# Fitting a minibinder to a cupredoxin domain

The starting design is a helical minibinder of 77 residues, set against a cupredoxin domain-containing protein from *Salsipaludibacter albus*.

Target sequence: MRSSTVQLITLATVVALVACGDASPGAASTPDATSATPVATADSPTSEAAAVAIEAKALEWHYTPDAWTVAAGEAFTLEFNNAGGVEHDWTALKLEEDIEKLAEFEESKVLLEVAEVPSHESRTETFTIEEPGTYQVICTVSGHFNTGMAGTLTVE

Starting binder: SKYNVIKMEKELKKLPKKDKDKILADMGKAKTNKQMIAIIKKQKALPQNVKDQFIMILEDGVEPKEIYQFVAWVRSQ

This is the structural model for those sequences.
């Protein structure tokens, strides 16, 4: 059962029959692109409204895991944990915008991101991606992509 | 990542604290990647595989302060 919902922010407090809270206001360093308004769904109890959760642990200089799969058109929650001693991010690029060198990176290539996560901090963000495909995920901090700090988000 | 960072962390953890303290004191003097590479090459307490990987990570464009911060983080663990 898949929702064809455009990107949503998970912060929803609408309760029809079940008291569920969603969280995750806002998004990247620029608030203009990734904020999705929570949409009250007709009461799917808890489990189906709970987005599939994916996790990324950042450490110097990699993600664990470094590959994720989500369903097209259905909300997913990224739990990003920076367990490292330096800043990291999780930045998914638009289809056909894969880079081979960080010098090729431009903000216009960003599909969605969890940006500027300090050492030992975590973020939880909810996203929806409509278009199936294989999306490159990178860390944009200087030098990190070049060390191999990248992964693959498969949307199917 | 093309580096085995978990193994580097484990090897750094094995070093006596006084060796980590000296390494960090020397690393704190670096302003450039070239200076940090020179400092790393002189560190007798560092295993050679750790030196080699730090040098390659610096050549990839990671800033010297991040090498410092990584070693400092390992010391704090």
């Amino acid at each position: 059962m898949r929702s064809s919902t455009v990107q949503l922010i998970t912060l929803a407090t609408v309760v029809a029959l079940v008291a569920c809270g969603d969280a995750s206001p806002g998004a990247a360093s620029t608030p203009d692109a990734t904020s999705a308004t929570p949409v009250a769904t007709a009461d799917s109890p808890t489990s189906e409204a709970a987005a599939v959760a994916i996790e990324a642990k950042a450490l110097e200089w990699h993600y664990t895991p470094d590959a994720w799969t989500v369903a097209a058109g259905e909300a997913f929650t990224l739990e990003f944990n920076n367990a490292g001693g330096v800043e990291h991010d999780w930045t998914a690029l638009k289809l056909e915008e894969d880079i081979e060198k960080l010098a090729e990176f431009e903000e216009s290539k960003v599909l969605l991101e969890v940006a500027e996560v300090p050492s030992h901090e975590s973020r939880t963000e909810t996203f929806t991606i409509e278009e199936p495909g294989t999306y490159q995920v990178i860390c944009t901090v200087s030098g990190h992509f070049n060390t191999g700090m990248a992964g693959t988000l498969t949307v199917e | 990542s093309k580096y085995n960072v978990i193994k580097m962390e484990k090897e750094l953890k094995k070093l006596p604290k006084k060796d980590k303290d000296k390494i960090l004191a020397d690393m704190g003097k670096a302003k450039t990647n070239k200076q940090m590479i020179a400092i790393i090459k002189k560190q007798k307490a560092l295993p050679q595989n750790v030196k080699d990987q730090f040098i390659m990570i610096l050549e990839d464009g990671v800033e010297p302060k991040e090498i410092y911060q990584f070693v400092a983080w390992v010391r704090s663990q």

Binder helices 1, 4 and 5 gather around the target's W61. Helices 1 and 4 also meet target N146 and T147, while helix 5 runs past target H144, V86 and H120. All structures and binding effects here are computational predictions, not lab measurements.

Each design edits the best design so far and is compared with it. Edits carry forward only where noted.

## Helices 1 and 5

What does E9R+E66R do?

Result: Predicted binding is sharply reduced, with no reliable pose. Binder E9 had no steady contact, but E66 hydrogen-bonded to target W61 and H144. Arginine cannot accept hydrogen bonds as glutamate does, which may explain the loss.

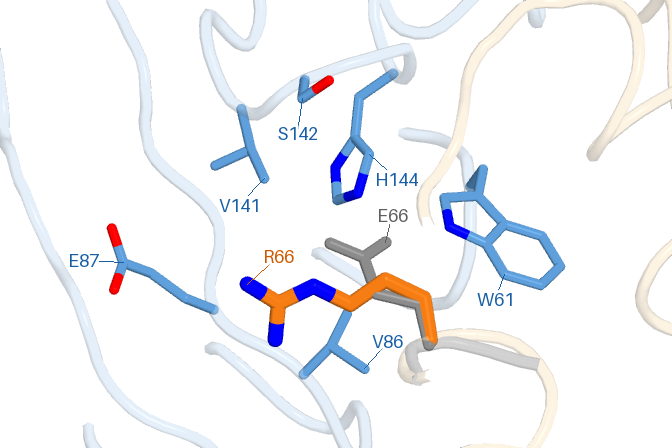
E66R overlaid on the earlier pose near target W61, V86 and H144, with the old side chain gray, the new orange and target residues blue. In every panel, a dashed line is a polar contact in that particular model; the description keeps to bonds found in a majority of the models.

How does K2S+I6N fare in helix 1?

Result: It is less likely to bind, by the model, and its placement is uncertain. Binder K2 bonded to the target's N146 backbone and lay against T147, a reach serine may lack. I6 had no steady contact.

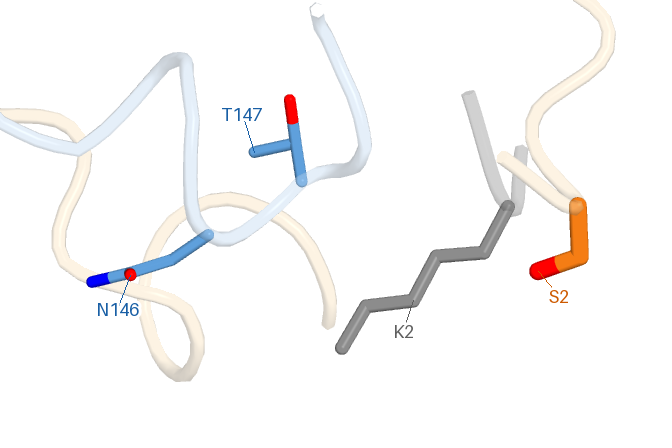
K2S with target N146 and T147.

What about E63K+F70Y?

Result: Predicted binding is improved, and both edits carry forward. In helix 5, binder F70 touched target E60, and tyrosine adds W61, plausibly a favorable meeting of aromatic rings. Loop position 63 grazes target S142 either way. Binder W73 gains target G84, while binder S1 and V62 lose contacts with W61. Neither edit can take sole credit.

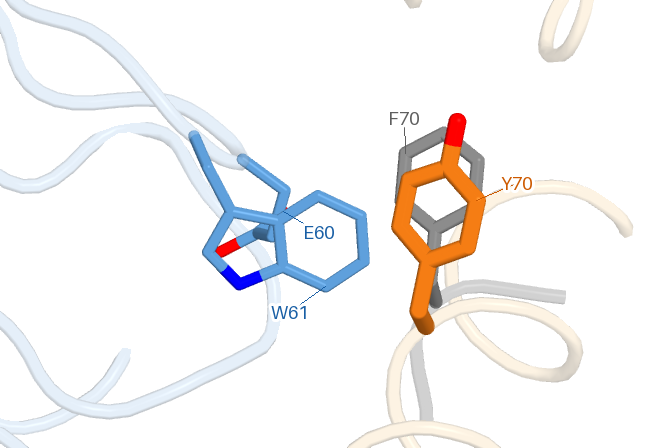
F70Y with target E60 and W61.

What happens with Y3D+E66K?

Result: The design is far less likely to bind, by the model, and finds no convincing pose. Binder Y3 rested on target T147, and E66 bonded to target H144. Losing the ring or reversing the charge could be responsible.

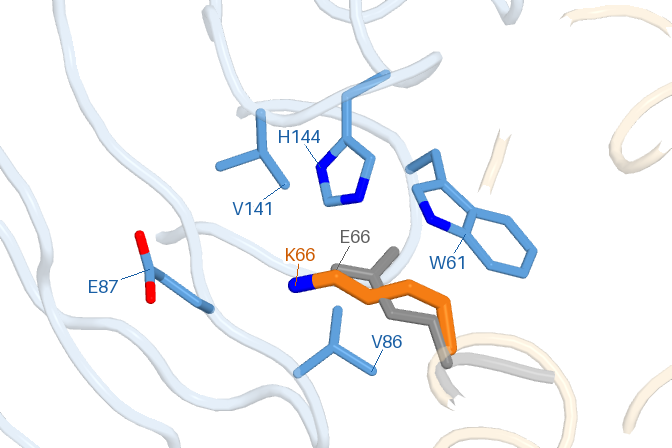
E66K overlaid on the earlier pose near target W61, V86 and H144.

## The binder's N-terminal end

How does K2P+K63E compare?

Result: Predicted binding is reduced. Proline keeps neither of binder K2's contacts with target N146 and T147, and it has no hydrogen-bond donor to offer. Position 63 also loses its faint touch on target S142.

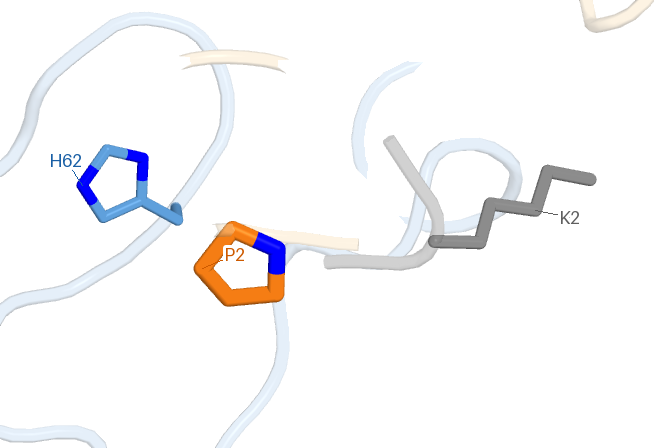
K2P near target H62, with the old binder overlaid on the new pose.

What does V5A do alone?

Result: The binder is less likely to bind, by the model. Its V5 sat against target E60, whereas alanine only brushes E60, W61 and H62. A methyl group seems too small for this space.

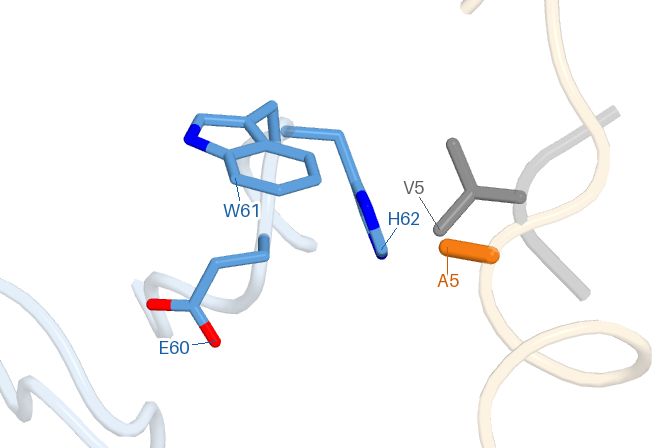
V5A with target E60, W61 and H62.

And V5L?

Result: Predicted binding is greatly improved, and the edit carries forward. Leucine trades target E60 for the rings of W61 and H62, which probably suit its longer nonpolar side chain. Binder V62 regains target W61, though binder K2 stops resting on T147.

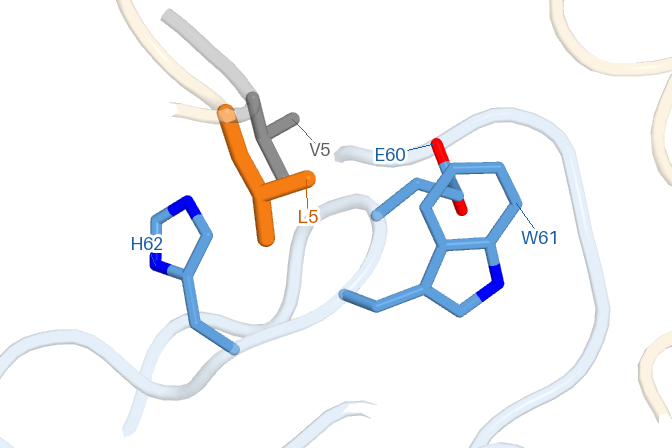
V5L with target E60, W61 and H62.

## Around target W61 and its neighbors

What comes of V62S+W73Y?

Result: Predicted binding is heavily reduced, and the model cannot place the binder confidently. Its loop residue V62 covered target W61 and G143, while W73 in helix 5 spanned target L59, G84 and G85. Both replacements offer less nonpolar surface, a likely cost.

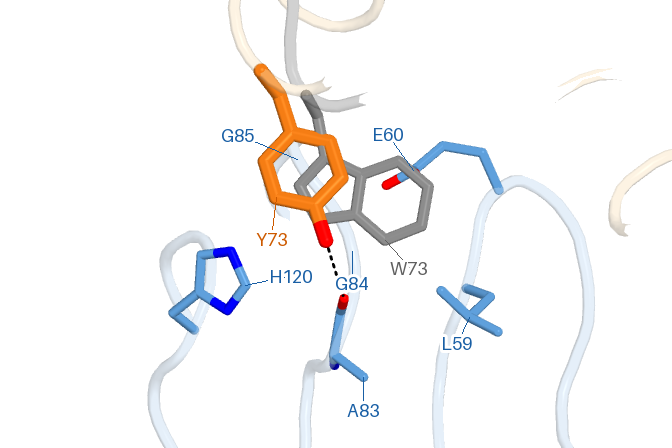
W73Y with target L59, G84, G85 and H120.

How about L5V+I57A?

Result: This design is much less likely to bind, by the model. Binder position 5 retreats from target W61 and H62 to E60, while A57 in helix 4 still touches W61. Binder Y70 loses target W61, and W73 loses L59. Undoing V5L could explain much of the drop, leaving alanine's share unclear.

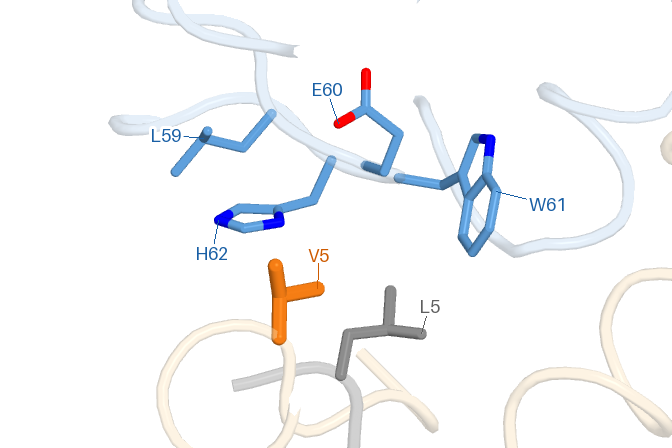
L5V with target L59, E60, W61 and H62.

What does D60G+E66R do?

Result: Predicted binding is strongly reduced, with no dependable pose. Binder D60, in helix 4, hydrogen-bonded to target T147 and, through its backbone, to N146. Glycine removes that side chain and may loosen the helix, while arginine again replaces the glutamate that met target H144.

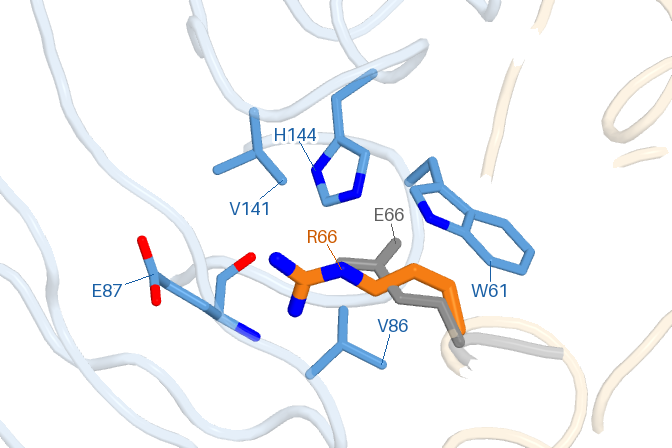
E66R overlaid on the earlier pose near target W61, V86 and H144.

What about D60A+V62Q?

Result: By the model, it is far less likely to bind. Binder Q62 adds hydrogen bonds to target W61 and T147, but A60 keeps only its backbone bond to N146. Binder L5 loses target H62, and I67 loses W61. The new polar contacts apparently cannot repay what is lost.

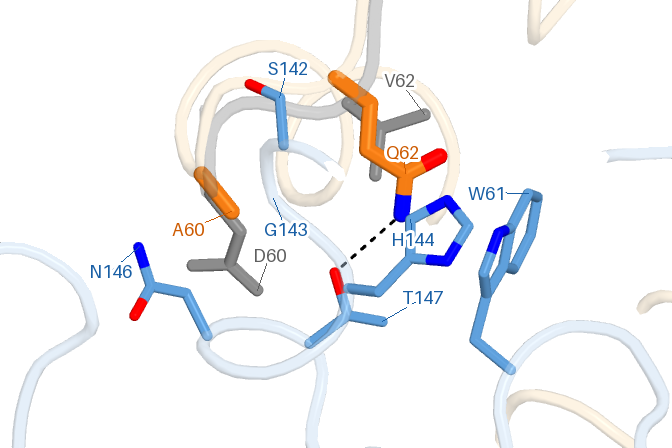
V62Q and D60A with target W61, G143, H144, N146 and T147.

How does M8D+E66L fare?

Result: Predicted binding is steeply reduced, and no trustworthy pose emerges. Binder M8 only skimmed target W61, but aspartate would bring a charge near that ring. Leucine at 66 adds no positive charge, yet it too cannot bond to target H144.

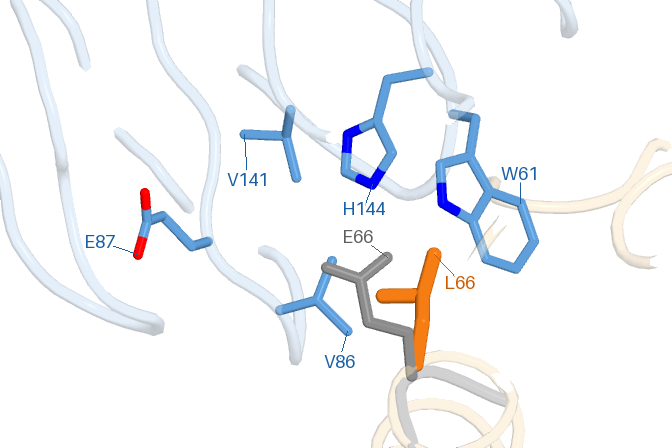
E66L overlaid on the earlier pose near target W61, V86 and H144.

## Helix 1 and the turn from helix 4 into helix 5

What happens with Y3I+P64Y?

Result: The design is more likely to bind, by the model, and both edits carry forward. Binder position 3 gives up target T147, and neither new residue makes a steady contact. Binder K2, however, now lies against target H62 and bonds to T64 and the Y63 backbone. The benefit may be indirect, through a repositioned helix tip.

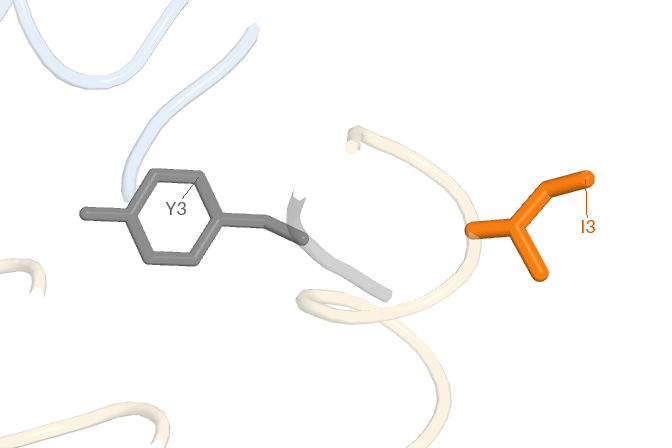
Y3I, with the old binder overlaid on the new pose and no target residue close enough to draw.

What does K63A do alone?

Result: Predicted binding is essentially unchanged, so lysine stays. Binder K63 rested on target S142, which alanine scarcely reaches. That contact appears to matter little.

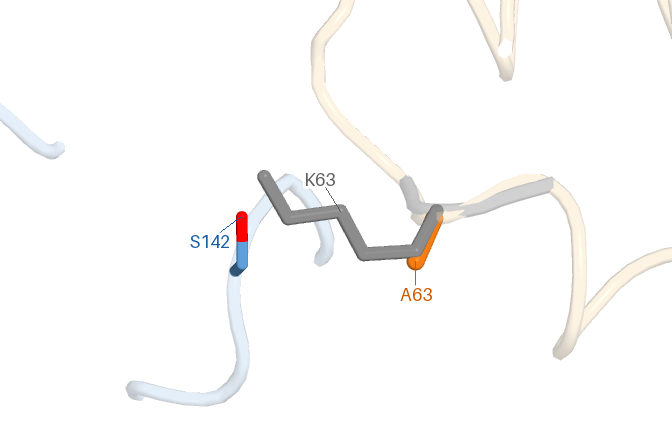
K63A with target S142.

And D60N+I67K?

Result: Predicted binding is greatly reduced, leaving the pose unresolved. Asparagine keeps binder D60's shape near target N146 and T147 but drops its charge. Lysine puts a charge where binder I67 pressed against target W61. Either could be at fault.

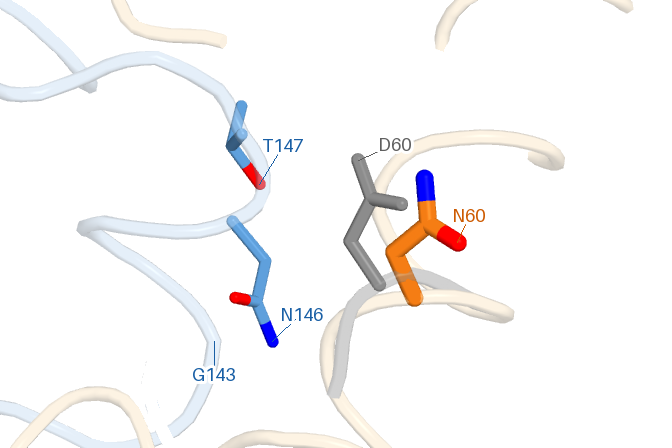
D60N overlaid on the earlier pose near target G143, N146 and T147.

How does K2L+I57V compare?

Result: It is much less likely to bind, by the model. Binder L2 still touches target H62 but loses lysine's hydrogen bonds to target Y63 and T64 and its salt bridge to target D66. Binder V57 keeps W61 and adds T147, so the lost polar links are the likelier cause.

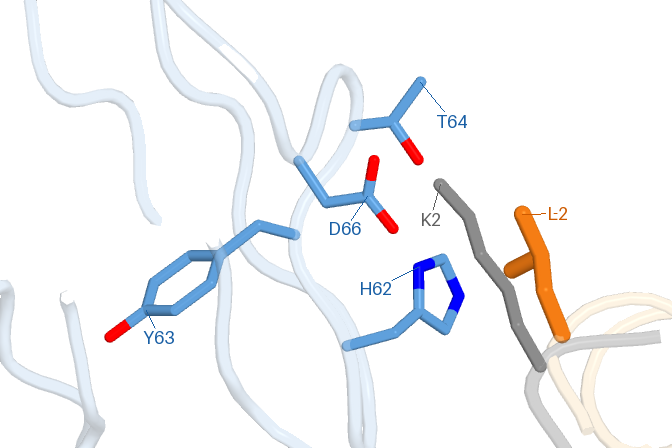
K2L with target H62, Y63, T64 and D66.

## What this target wants

The best design overall carries Y3I+V5L+E63K+P64Y+F70Y. It has a confidently modelled interface and is far more likely to bind than the start, by the model.

Final binder: SKINLIKMEKELKKLPKKDKDKILADMGKAKTNKQMIAIIKKQKALPQNVKDQFIMILEDGVKYKEIYQYVAWVRSQ

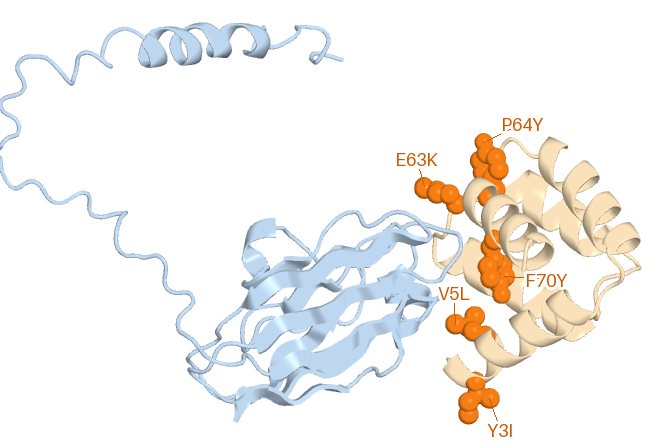
The final complex, with the target pale blue, the binder pale orange and side chains that differ from the start as orange spheres.

The predictions favor nonpolar cover around target W61, supplied by binder L5, I57, V62, I67 and Y70. Position 5 gives the clearest evidence: leucine beats valine, which beats alanine. Binder W73 adds a broad ring against target L59, G84, G85 and H120.

Around that patch, they favor polar partners: binder K2 for target Y63, T64 and D66, binder D60 for target N146 and T147, and binder E66 for target H144. Every design replacing one of these three lost predicted binding, though always alongside a second edit. Binder position 63 tolerates alanine as well as lysine.

By the model, the things to avoid are smaller or polar side chains around target W61, a positive or nonpolar residue at binder position 66, and trading established packing for extra hydrogen bonds.